A minibinder against a Halomonadaceae mobile element protein

A helical surface that mixes hydrophobic and charged side chains poses two problems at once: a partner must cover the nonpolar groups and compensate the polar ones for any water they lose. A mobile element protein from Halomonadaceae presented such a surface to a 92-residue minibinder. All structures and binding outcomes here were computed, and none was measured.

Target sequence: MLPENWDAVQIFLRCSRQWRFAGMGGPTGLDVQAVISVISLYRLPPEQQLERLDQVQLIERGALSVMNEPRN

Starting binder sequence: SEVEDALRELARVAARRLGPSFERVVREFYERTGLDADPDDVSPDEIVRALGTRELREQFLAFFLLHFADEVEESAELRRAARRFLLAIQAQ

Here is the predicted structure of the unmutated complex.
Amino acid sequence: MLPENWDAVQIFLRCSRQWRFAGMGGPTGLDVQAVISVISLYRLPPEQQLERLDQVQLIERGALSVMNEPRN
Amino acid sequence: SEVEDALRELARVAARRLGPSFERVVREFYERTGLDADPDDVSPDEIVRALGTRELREQFLAFFLLHFADEVEESAELRRAARRFLLAIQAQ
């Protein structure tokens, strides 16, 4: 409960080192199966696993908006 | 250094645009990481001093995005400041 936001940060960082790319474009997102696999290591109840996934995907969404921000 | 300058700018922009919400997130970050930082001093200069390692900087950016993804998506100024910091972390 108290550490759940922190767990999501750690999960994101473990996955963030290898972004998926589509052709010649920038990153398109994390591999969701890799994220789920990392979450499974915490052996959480299903509701909490979904919560962690939602939190990681929120960070991912923010990170993608930042990485794909136009320069000009 | 560029990474310190980028972090200072992100903190300055976030303090202005997000106000007390940003201050609460910084205090929570200090608490969770156990940093030797004054919990009453969430100024950009103190944030730069406290976040002295690449790992802390990466953790802070991820924690910031967790709390403020919507605001970042809505504000070009926040996105640009966050991007500058992200790129600076990667260049370390």

Substitutions were made in the working design, meaning the best binder so far. Residues belong to the binder unless identified as the target's.

The first design was F29L+R83N. F29 in helix 2 had rested on target W6, while R83 in helix 5 had hydrogen-bonded to the backbone of target V66 and M67. With these substitutions, predicted binding appeared essentially unaffected, and the starting design was retained. The binder had nevertheless adopted another pose, with L29 grazing target V66 and N83 against target D7. An unchanged outcome thus concealed a changed interface.

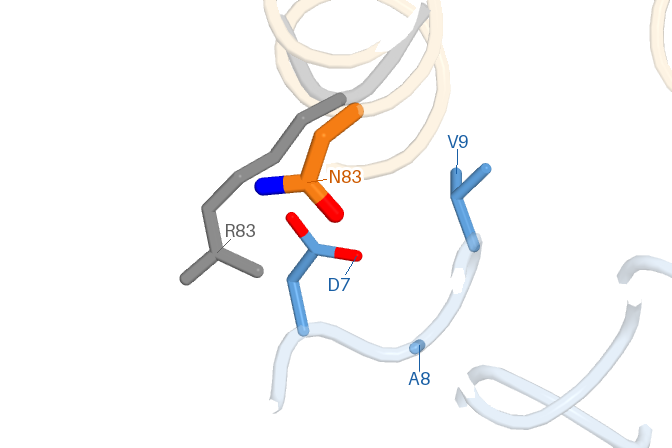
R83N near target D7, A8 and V9, with the old binder overlaid on the new pose, the old side chain gray, the new one orange and target residues blue. These views use one predicted model apiece and draw its polar contacts as dashes; the discussion ignores those that don't recur across predictions.

In E28A+R79Y, E28 had only brushed target N5, whereas R79 had touched target S65 and formed a salt bridge with target E69. The variant was predicted to hold the target far more loosely than the working design. No reliable pose emerged, though losing the salt bridge was a plausible cause.

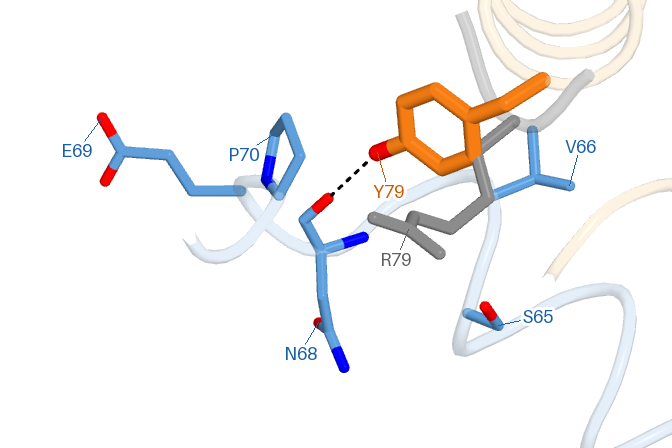
R79Y with target S65, V66 and E69.

R79I+R83Y replaced two arginines that had both lain against target E69. The modelled interaction lost much of its strength. In a rearranged complex, I79 met target Q10, and Y83 lay along target D7, A8 and V9 and hydrogen-bonded to target Q55. These contacts apparently could not compensate for those of the arginines.

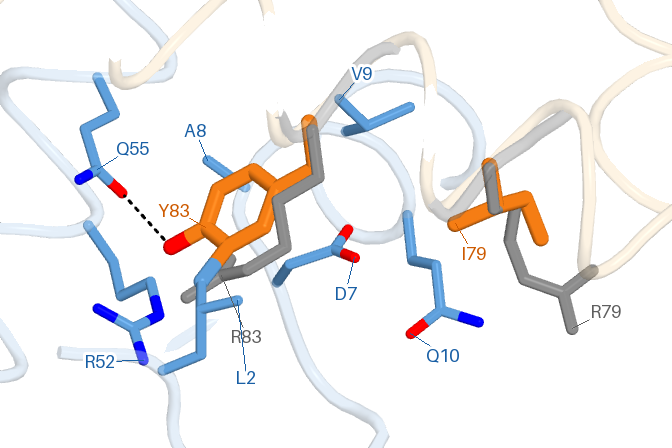
R79I+R83Y near target D7, Q10 and Q55, with the old binder overlaid on the new pose.

E28L+R83M altered the glutamate near target N5 and the arginine bonded to the target backbone. It made a far poorer predicted binder, which could not be placed with confidence. Methionine's side chain cannot donate arginine's hydrogen bonds, but its effect was not separable from that of L28.

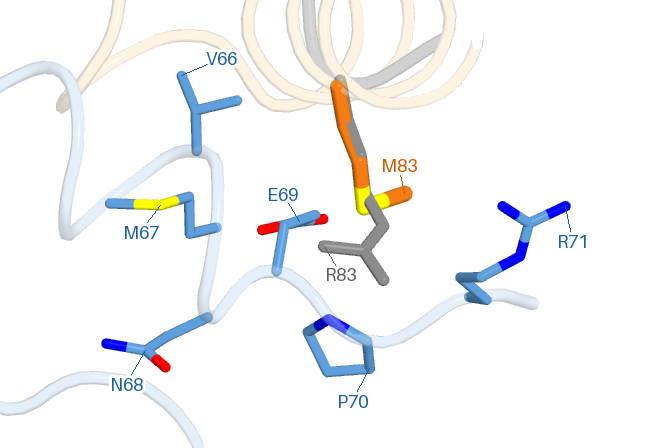
R83M with target V66, M67, E69 and R71.

A62G+R83Q changed the same arginine along with A62, which had nestled against target V9, F12 and L13. Computed binding held roughly steady, and the working design stayed. The pose shifted, leaving G62 in glancing contact with target I59 and A63. Q83 hydrogen-bonded to the backbone of target A8 and V9, perhaps offsetting what was lost.

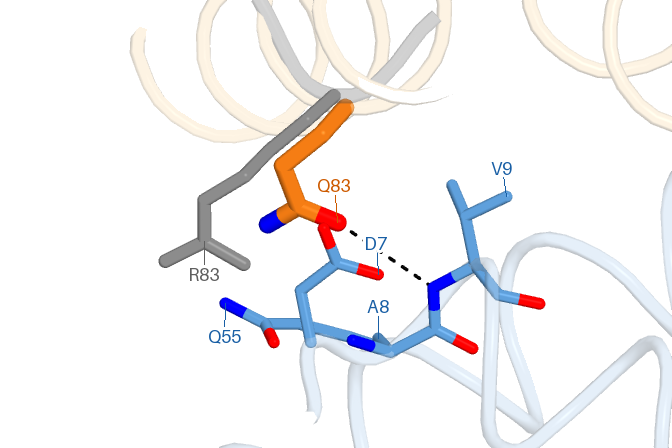
R83Q near target D7, A8 and V9, with the old binder overlaid on the new pose.

In T33F+R83D, the backbone-binding arginine was replaced together with T33, a neighbor of target W6. Of the two designs, the working design was by far the better predicted binder. The variant docked differently, with F33 on target V66 and D83 against target D7, where the like charges probably repelled.

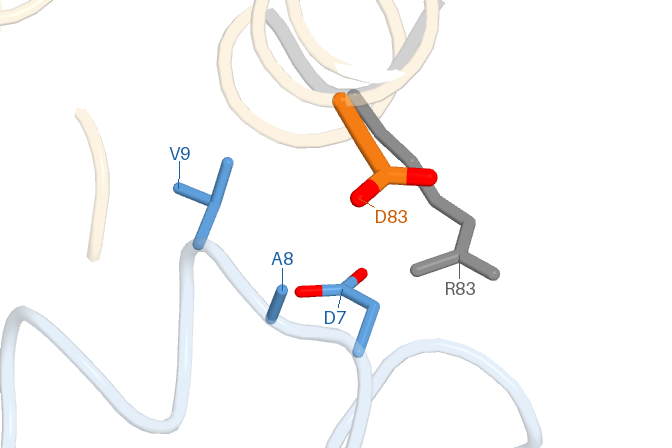
R83D near target D7, A8 and V9, with the old binder overlaid on the new pose.

V72Y+E73W introduced two aromatic rings into helix 4. V72 had skimmed target G62, S65 and V66, and E73 had formed a salt bridge with target R61. Predicted binding appeared greatly diminished. With no dependable pose, crowding and the loss of the ion pair remained only possible explanations.

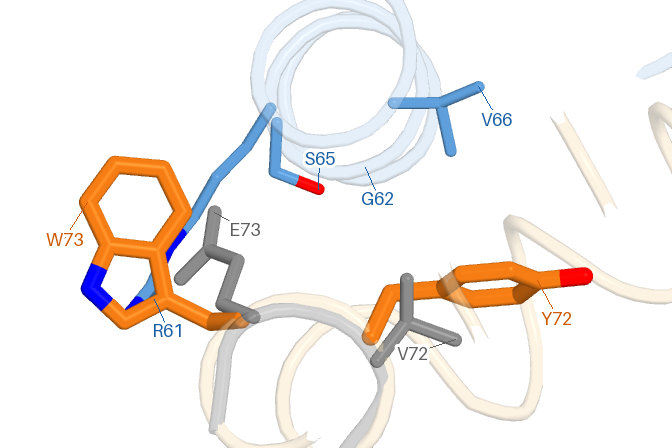
V72Y+E73W with target R61, G62, S65 and V66.

In L66F+R80P, L66 had sat among target N5, Q55 and I59, and R80 against target E69. The variant was expected to hold on more loosely. F66 added target L58 to its neighbors, but P80 made no lasting contact, and R79 lost its packing against target S65 and E69. Proline, which lacks a backbone amide hydrogen, may have disturbed helix 5.

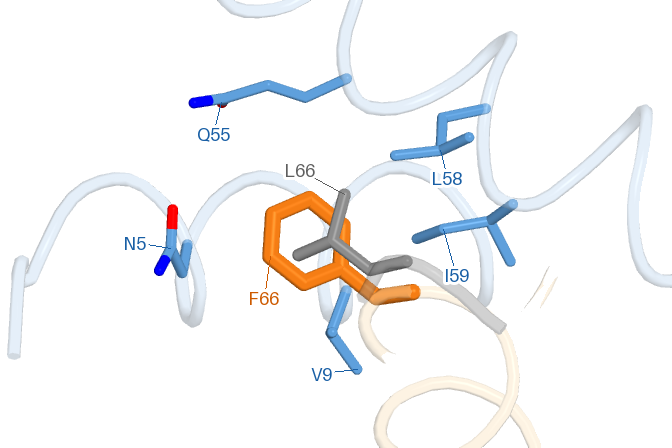
L66F with target N5, Q55, L58 and I59.

A62V+L66N changed the alanine facing target V9, F12 and L13 and the leucine beside target I59. The computed interaction lost strength. V62 additionally reached target I59, but N66 kept that residue as its only partner, and F63 parted from target V9. A polar amide probably suited this nonpolar patch poorly, although valine's bulk may also have mattered.

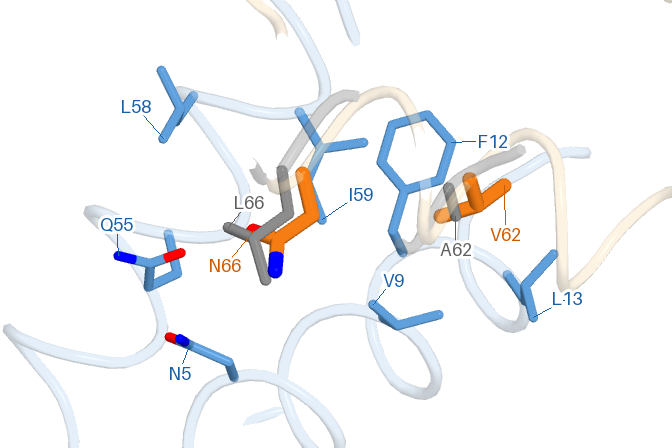
A62V+L66N with target V9, F12, L13 and I59.

E55R+A76R placed arginines at the margins of the site. E55 had made no steady target contact, and A76 had scarcely reached target E69. The pair made a better predicted binder and was carried forward in the working design. R55 hydrogen-bonded to target Q10, as Q59 now did too, and R76 formed a salt bridge with target E69. The long side chains seemed to recruit polar partners without disturbing the central packing, though neither was tested alone.

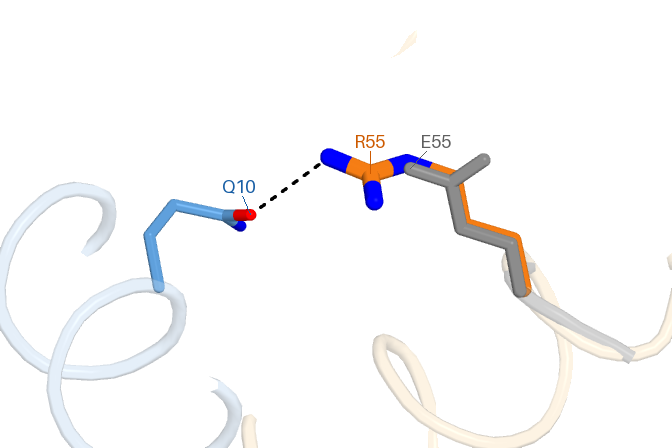
E55R with target Q10.

In E73R+A82V, E73 had paired with target R61, and A82 had touched target V66. Predicted binding deteriorated. V82 kept its partner, but R73 disengaged, and the salt bridge from D70 to target R61 also disappeared. Reversing a charge opposite that arginine likely cost more than new contacts with target W19 returned.

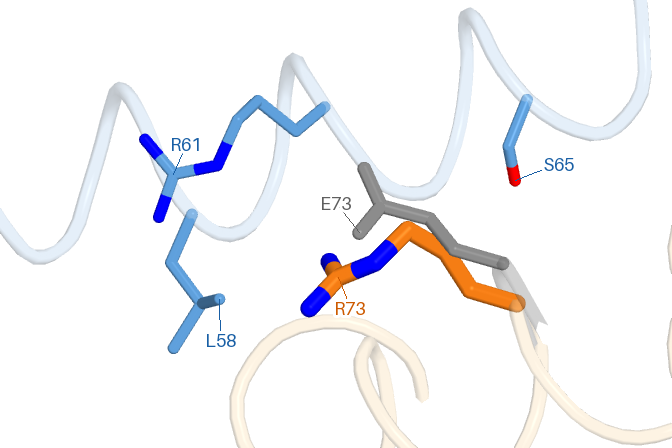
E73R with target L58, R61 and S65.

E73Q+R79F put neutral residues where salt bridges had run to target R61 and E69, respectively. The working design was much the better predicted binder of the two. The variant found no convincing pose, consistent with those ion pairs helping to orient the helices.

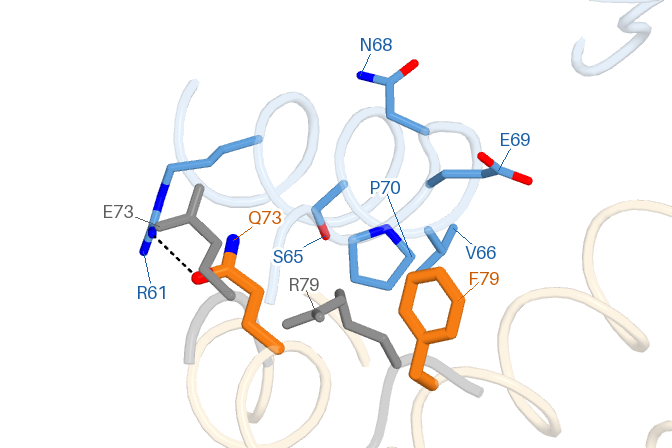
E73Q+R79F with target R61, S65 and E69.

In L65A+V72T, L65 had covered target G62 and A63, with V72 lightly touching the same target helix. Modelled binding appeared sharply diminished. A65 made only faint contacts, T72 made no stable ones, and F63, L66 and A69 each lost some packing. Leucine had probably filled the hollow above the two small target residues, which alanine was too short to do.

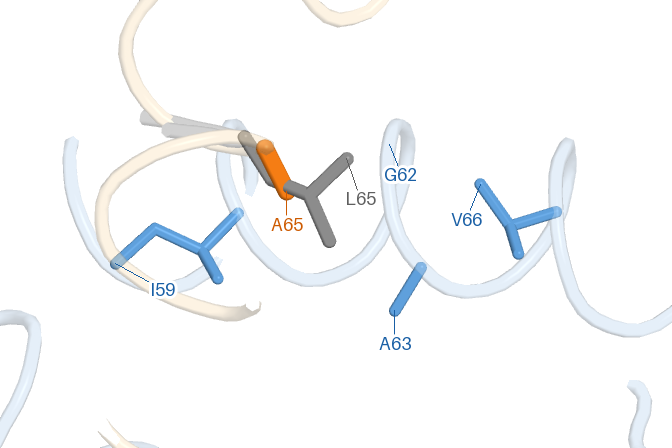
L65A with target I59, G62, A63 and V66.

V72L+R83H altered the valine skirting target G62, S65 and V66, along with R83, which by then hydrogen-bonded to the backbone of target E69. The variant was predicted to grip more loosely than the working design. It lay in a different pose, with L72 on target L13 and H83 on target D7, again suggesting that R83 helped set the binder's position.

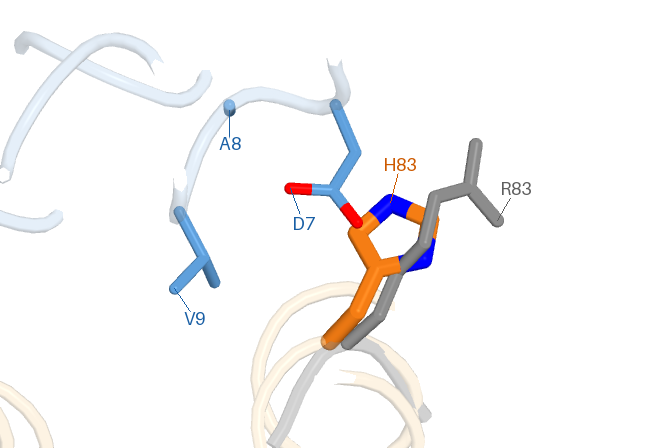
R83H near target D7, A8 and V9, with the old binder overlaid on the new pose.

In E28D+E58Q, E28 had no steady partner at this stage, and E58 had just grazed target L13. The computed interaction gained strength, and the variant became the working design. Q58 settled against target L13, and R32 gained a hydrogen bond to the backbone of target L2. A neutral amide is easier to desolvate than a carboxylate, which may have favored glutamine beside leucine. D28 remained out of contact, so any contribution from it was unexplained.

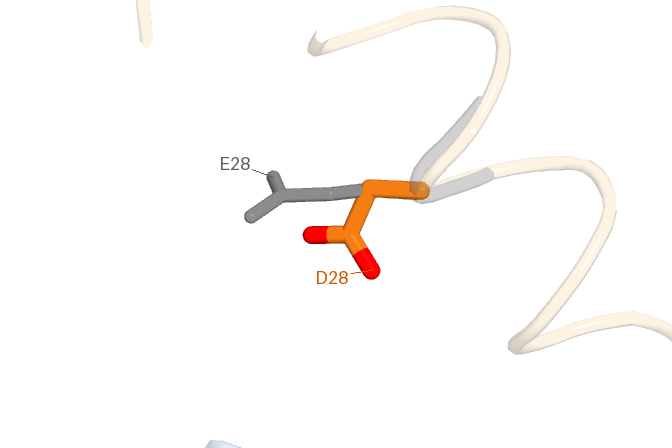
E28D, with no target residue near enough to be drawn.

A62V+L65I introduced beta-branched side chains where A62 had faced target V9, F12 and L13, and L65 had covered target G62 and A63. It made a far poorer predicted binder. Both new residues reached target I59, but I65 left target A63, and Q59 lost its packing on target L13. Branching near the backbone may have kept helix 4 from seating properly.

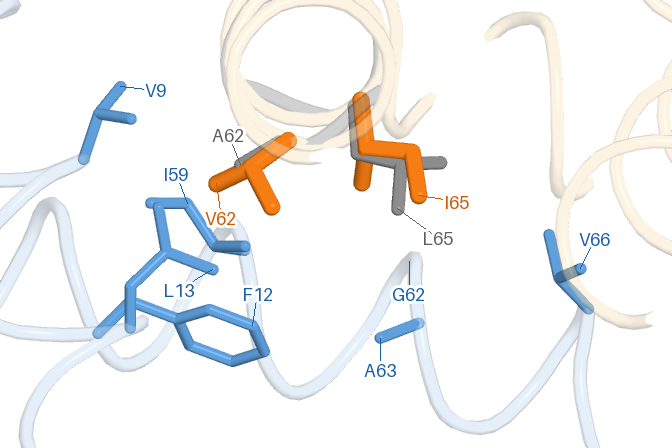
A62V+L65I with target F12, L13, I59, G62 and A63.

In R32H+R80E, R32 had lain on target W6 and bonded to the backbone of target L2, while R80 had touched target E69. Predicted binding deteriorated greatly. H32 touched target M1 and W6 but lacked the hydrogen bond. E80 brought a negative charge close to target E69, and the R76 salt bridge vanished, so repulsion was a likely contributor.

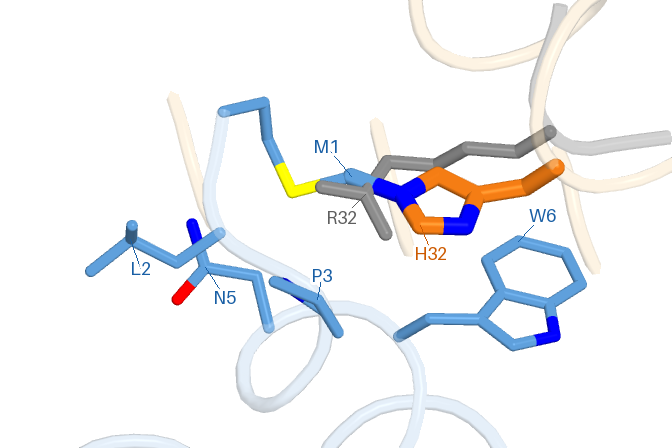
R32H with target M1, L2 and W6.

The best design overall carried E28D+E55R+E58Q+A76R. It was predicted to bind far better than the starting design, through a confidently modelled interface.

Final binder sequence: SEVEDALRELARVAARRLGPSFERVVRDFYERTGLDADPDDVSPDEIVRALGTRRLRQQFLAFFLLHFADEVEESRELRRAARRFLLAIQAQ

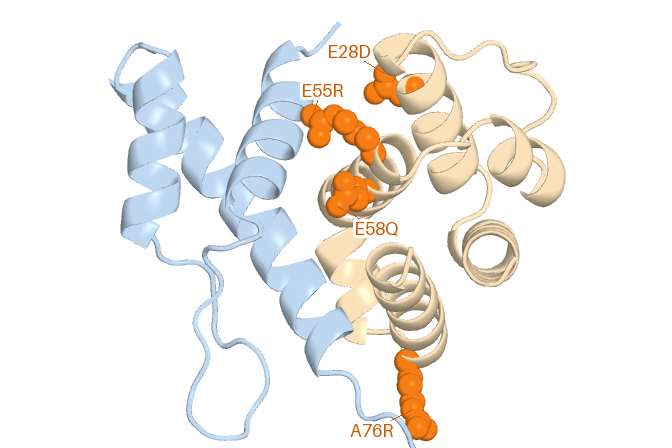
The final complex, with the target pale blue, the binder pale orange and the side chains that differ from the start as orange spheres.

The predictions favored a closely fitted nonpolar center: a small alanine at 62 against target V9, F12 and L13, leucine at 65 over target G62 and A63, and leucine at 66 beside target I59. Around it, F29, R32, T33 and F63 surrounded target W6, while A82 and L86 met target V66 and M67. At the rim, they favored acidic D70 and E73 opposite target R61, arginines at 76, 79, 80 and 83 around target E69, hydrogen-bond donors at 32 and 55, and a neutral amide at 58.

Because substitutions came in pairs, individual preferences remained inferences. The predictions nonetheless argued against like charges facing target R61 or E69, beta-branching at 62 or 65, a shortened side chain at 65, a polar one at 66, aromatic rings in place of salt bridges, and proline in helix 5. Every design that replaced R83 changed or lost its pose, even when predicted binding held.